How does a small helical protein grip a surface where greasy side chains lie among charged ones and exposed backbone? Covering the nonpolar groups is favorable, but each polar group stripped of water needs a new partner. That is the problem posed by the strands and loops of our target, an RNA-binding S4 domain-containing protein from the Terrabacteria group.

Target sequence: MRLDKYLKVSRLIKRRTVAKNASDGQRVLVNDKIAKPSQTLKENDIITIHFGLKVVTVKVTTLIPPKRMDDYLMYELISEEKKS

Starting binder, a 93-residue minibinder: SESIEERIRRLIRIALRMAREGEEGEEDEISFYLLSQNFHHLVRESGMDRFLRGISSERLEELYRYARRRLRRRPSRSARRFYRLMRRLRRRR

A model of the two together, with the target as the first chain:
Amino acid sequence: MRLDKYLKVSRLIKRRTVAKNASDGQRVLVNDKIAKPSQTLKENDIITIHFGLKVVTVKVTTLIPPKRMDDYLMYELISEEKKS
Amino acid sequence: SESIEERIRRLIRIALRMAREGEEGEEDEISFYLLSQNFHHLVRESGMDRFLRGISSERLEELYRYARRRLRRRPSRSARRFYRLMRRLRRRR
Repeated sequence: MRLDKYLKVSRLIKRRTVAKNASDGQRVLVNDKIAKPSQTLKENDIITIHFGLKVVTVKVTTLIPPKRMDDYLMYELISEEKKS
Repeated sequence: SESIEERIRRLIRIALRMAREGEEGEEDEISFYLLSQNFHHLVRESGMDRFLRGISSERLEELYRYARRRLRRRPSRSARRFYRLMRRLRRRR
């Protein structure tokens, strides 16, 4: 699954927040490397998202979207930090 | 290979850091949304009793106060969900 599709279907980032952060220079890393929207993800990949001074790290736990949104999360929150 | 207990401890540590760092209600809606979602699903996965074994009464009270404060300052679906979950856990204990 492409990174851009994963971010949408996992609801890891809400659409409003994606649009705002794109204008603010949001940066997404996969396994510590700057990622292209077209990059293919696999299970256990680590996604790092920069929201201004906030840095959020999640692990990809599945690439299978749930039938109902509340059934399970496709990711797990690993860390949340503020840049100094 | 990571146990559910380790996942519970990690999530509680993240939540306590957010509660103590005082960034509620500003521009940090994404972090709080993720926190609320992860708590909801992890408590559902572990069950309330198993989750409660991973947190002291003092820390649970601290998160309850954080949830209440967050809901008052920035009402949202995530804030209401988190507050109701902390309230349920607090009552269960």

All structures here are computed predictions, and all outcomes come from scoring their interfaces, not from measurement. Each variant makes one or more substitutions in the best binder so far, the incumbent.

What happens with N38D, in the binder's second helix?

Result: The variant is far inferior by the score. N38 rests against target L77 and hydrogen-bonds to its backbone, whereas with D38 the binder cannot be placed reliably. Aspartate lacks the amide's hydrogen-bond donor and brings a charge, which this strand may tolerate poorly.

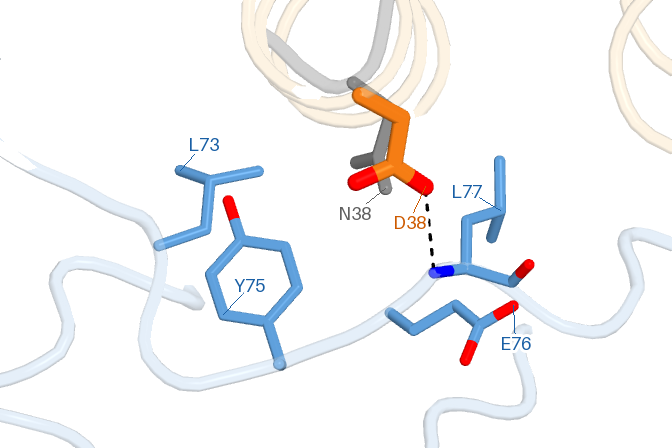
N38D, with the old side chain gray, the new one orange, and target L73, Y75, E76 and L77 blue. These views use one predicted model apiece and draw its polar contacts as dashes; only those that persist from model to model count as bonds in the text.

How does I30L+L34S, on the same helix, fare?

Result: By the score, it is far inferior. Position 30 keeps target F51 but loses T17. L34 nestles among target L12, V56 and Y75, while serine only grazes that patch, and binder Y33 loses its contacts too. Lost nonpolar burial is a plausible cause, though neither substitution is isolated.

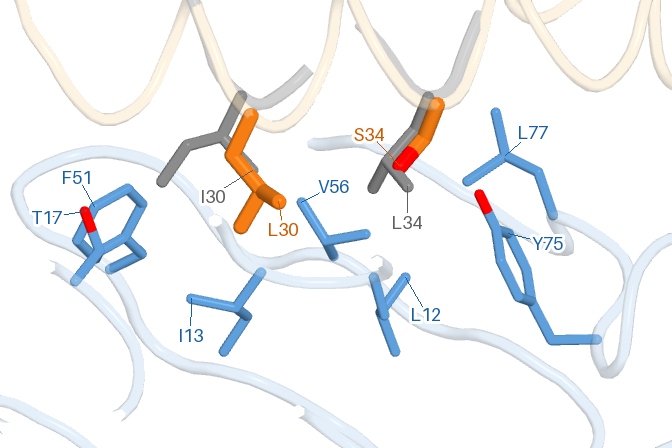
I30L+L34S beside target L12, T17, F51, V56 and Y75.

What about L16V, in the first helix?

Result: It is superior by the score and becomes the incumbent. Neither leucine nor valine holds a steady contact with the target, so the contacts do not explain the gain.

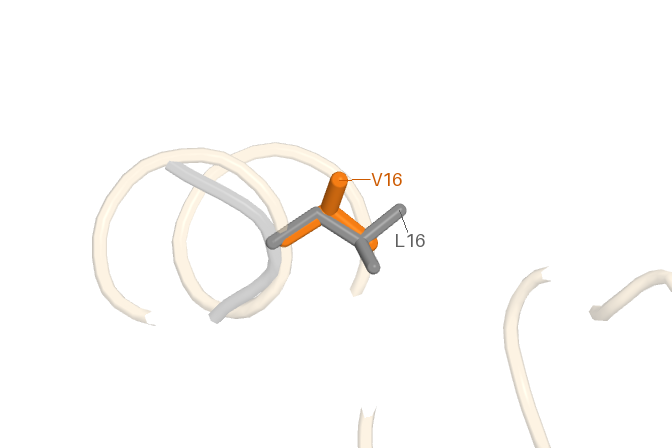
L16V, with no target residue near enough to draw.

What follows from I30W+N38V?

Result: This pair is far inferior by the score. No dependable bound arrangement emerges. Tryptophan may crowd the space by target T17 and F51, and valine's side chain cannot hydrogen-bond to target L77; either could be responsible.

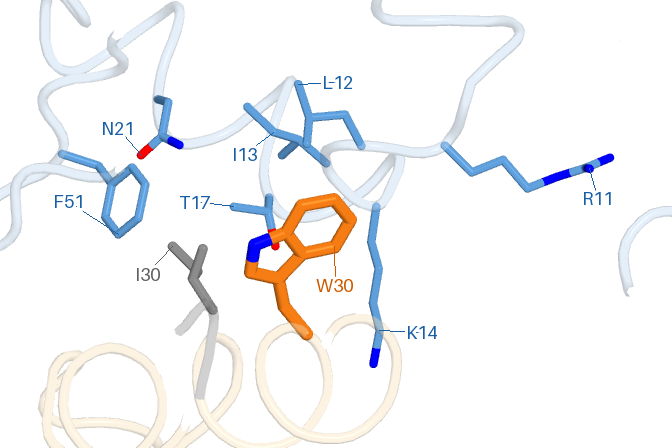
I30W, laid onto the earlier design's pose, near target K14, T17, N21 and F51.

And S31A, which removes a hydroxyl from the second helix?

Result: It too is far inferior by the score. S31 touches and hydrogen-bonds to target E80, and with alanine the binder's placement becomes uncertain. That bond probably helps position this version of the binder.

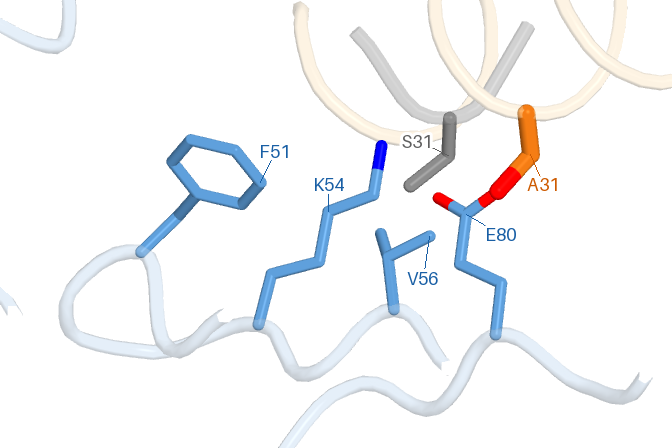
S31A beside target F51, K54, V56 and E80.

Where does Q37I+N38H land?

Result: It is about level by the score, so the incumbent stays. I37 adds target Y75 to the existing L73 contact. H38 keeps the backbone hydrogen bond to target L77 and spreads over L73, Y75 and E76. Elsewhere, binder R10 gains a backbone bond, but binder L34 leaves target V56 and binder R81 loses its salt bridge to target D70. Gains and losses may cancel.

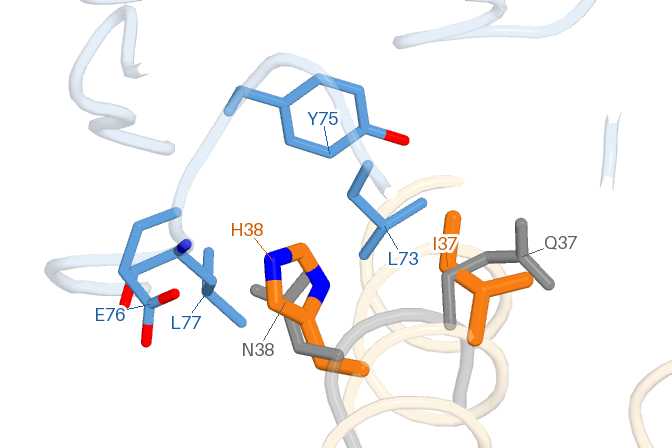
Q37I+N38H beside target L73, Y75, E76 and L77.

What does N38S do?

Result: Serine is superior by the score, and it joins L16V in the incumbent. The hydrogen bond to target L77 disappears, and S38 only brushes target L73 and L77. That bond is evidently dispensable. A small, neutral side chain may let the helix settle more easily, although the tolerated histidine shows that size is not the whole story.

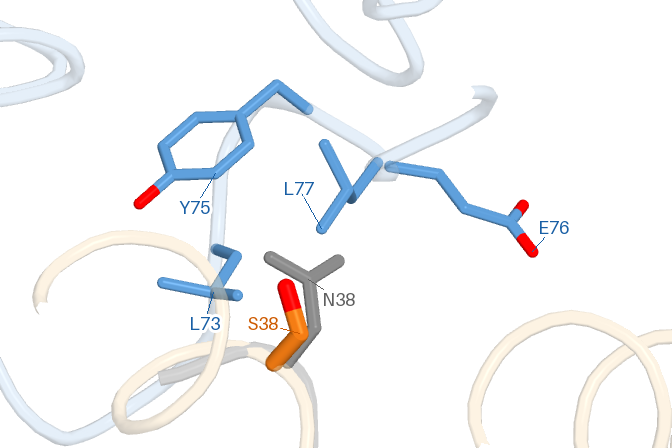
N38S beside target L73, Y75, E76 and L77.

How does Q37E+S38N compare?

Result: By the score, the variant is far inferior. N38 recovers its bond to target L77, but E37 only skims target L73, where glutamine sits firmly, and binder R81 parts from target D70. Restoring asparagine undoes the previous gain, and the size of the drop suggests that the new charge adds a cost of its own.

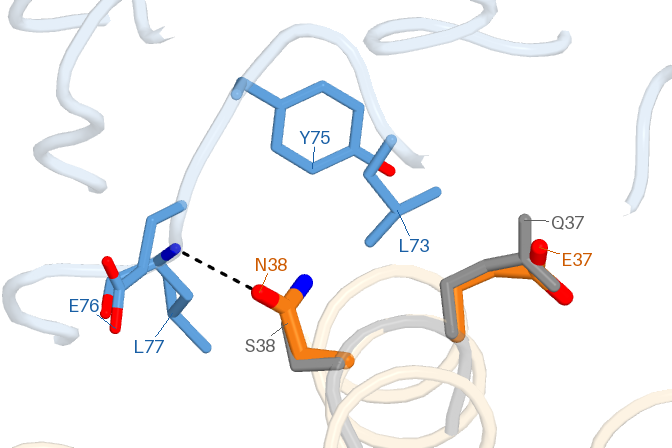
Q37E+S38N beside target L73, Y75, E76 and L77.

What comes of M18H+D28V, in the first and second helices?

Result: The score is about unchanged, and the pair is not kept. H18 adds a hydrogen bond to methionine's contact with target E80, while binder R17 loses its bonds there. V28 gives up the salt bridge to target K54, but binder E21 forms one instead, which may compensate.

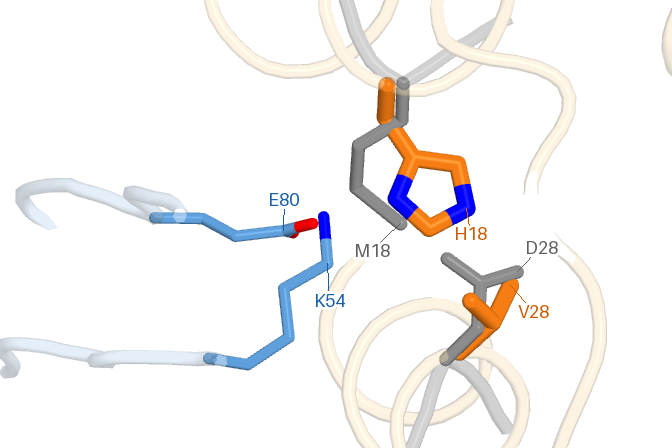
M18H+D28V beside target K54 and E80.

What is the effect of E27A, early in the second helix?

Result: Variant and incumbent roughly tie by the score, so E27 stays. Glutamate lies against target F51, G52 and K54, and alanine still reaches F51 and K54. The carboxylate appears to contribute little.

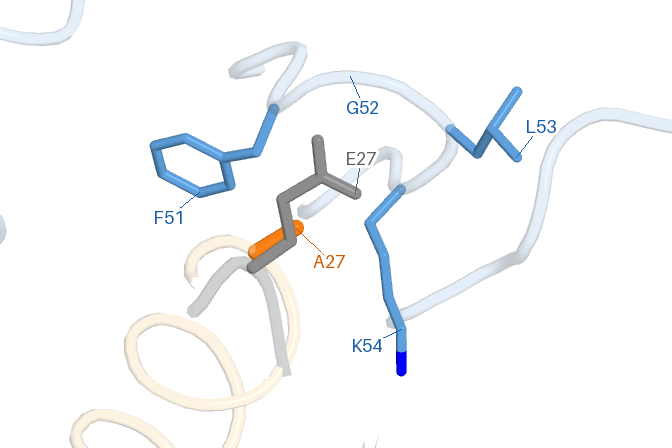
E27A beside target F51, G52, L53 and K54.

And next door, D28Q?

Result: It is neither superior nor inferior by the score, and is not adopted. Glutamine touches target K54 without aspartate's salt bridge, and binder E21 again takes up the pairing. The lysine seems to accept either acidic partner.

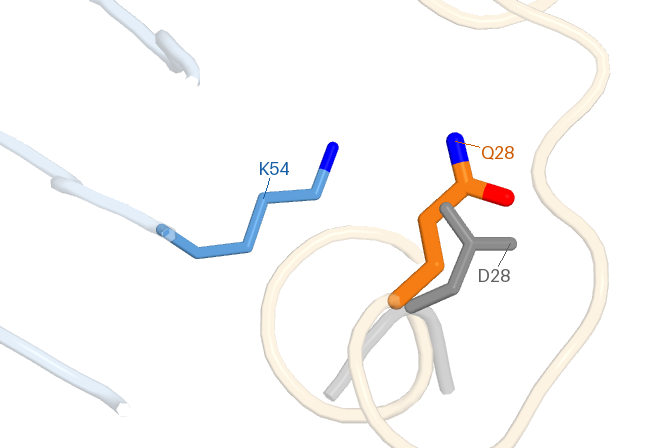
D28Q beside target K54.

How does L34A fare?

Result: Alanine is inferior by the score. Of leucine's target partners, L12, V56 and Y75, only Y75 remains, and binder Y33 loses its hydrogen bond to the backbone of target R11. This lone substitution supports the inference that position 34 needs nonpolar bulk.

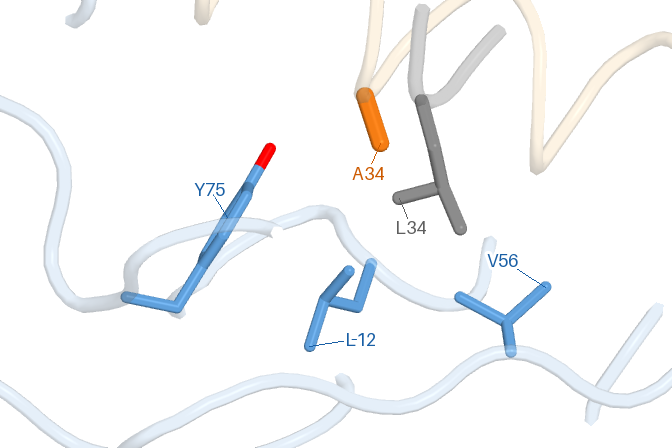
L34A beside target L12, V56 and Y75.

What about I30A+L34I?

Result: The pair is superior by the score, and both substitutions enter the incumbent. A30 keeps target F51 and releases T17. I34 retains target L12 and Y75, trading V56 for F51 and L77. Elsewhere, binder E21 pairs with target K54, while binder R17 and S31 lose some contact with target E80. Isoleucine's branching may suit the patch, perhaps with alanine making room, but the credit cannot be divided.

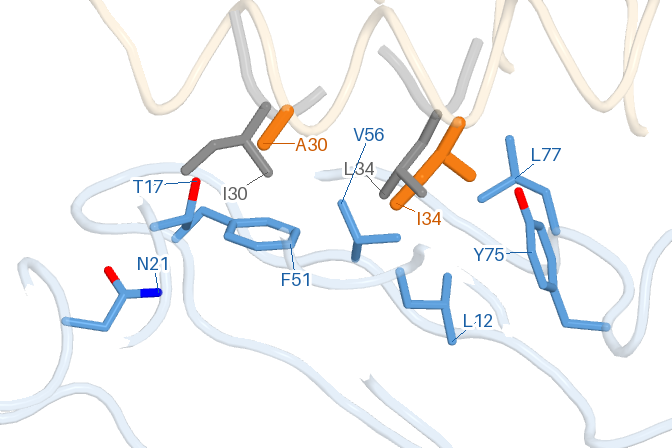
I30A+L34I beside target L12, T17, F51, V56, Y75 and L77.

Where does E27A+H41Q leave the design?

Result: By the score it is about even, and the incumbent holds. A27 keeps target F51 and adds K54. Q41 stays against target Y72 and L73, exchanging histidine's D70 contact for a hydrogen bond to the L73 backbone. Binder R77 replaces binder R81 opposite target D70. These look like equal trades.

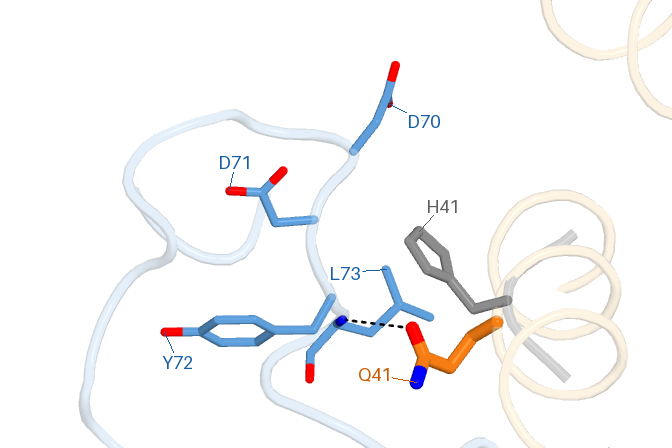
H41Q beside target D70, D71, Y72 and L73.

What happens with I14F+D28E?

Result: It is far inferior by the score. On the first helix, F14 meets the same target residues as isoleucine, L77, I78 and S79. E28 loses target K54, and binder I34 shifts from target Y75 to V56. Since earlier variants tolerate losing the D28 salt bridge, the bulky ring may be displacing the helices, but this pair does not isolate it.

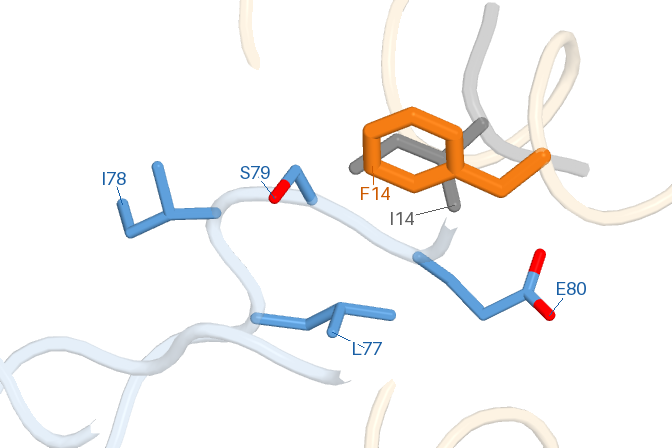
I14F beside target L77, I78, S79 and E80.

How does R10F+R81N, in the first and fifth helices, compare?

Result: The score marks it as far inferior. R10 forms a salt bridge with target E76 and leans on target I78, while binder R81 pairs with target D70. Neither replacement holds a steady contact. The R81 bridge also vanishes in variants that tie, which points toward R10 as the costlier loss without proving it.

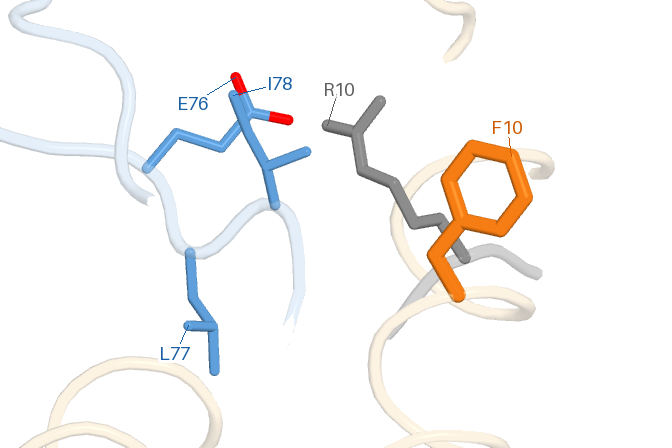
R10F beside target E76, L77 and I78.

The best design overall carries L16V+I30A+L34I+N38S. It is far superior to the start by the score, and its interface is predicted with confidence.

Final sequence: SESIEERIRRLIRIAVRMAREGEEGEEDEASFYILSQSFHHLVRESGMDRFLRGISSERLEELYRYARRRLRRRPSRSARRFYRLMRRLRRRR

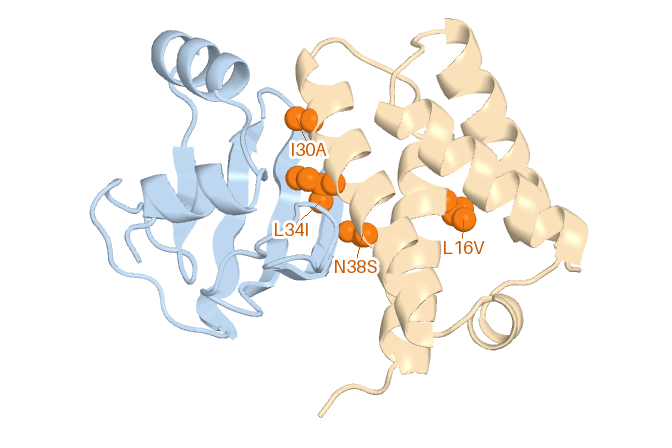
The whole final complex, with the target pale blue, the binder pale orange and the side chains that differ from the start as orange spheres.

So what does this target want from a binder? The predictions favor a substantial aliphatic side chain at binder position 34, covering target L12, F51, Y75 and L77, and the best combination tried is isoleucine there with alanine at 30. Binder I14 extends the nonpolar contact along target L77 to S79. Serine is preferred at 38, a neutral residue appears to suit 37, and valine at 16 helps for reasons the contacts do not reveal.

Around that center, the predictions favor complementary charges: binder R7 and R10 facing target E76, an arginine near target D70, and an acid at binder 21 or 28 for target K54. Binder positions 18, 27, 28 and 41 accept some changes with little effect.

The predictions disfavor aspartate at 38, a small residue at 34 and, at least in the design where it is tested, removal of the hydroxyl at 31. Aromatic rings at 10, 14 or 30 and glutamate at 37 also warrant caution, though each appears only alongside another substitution.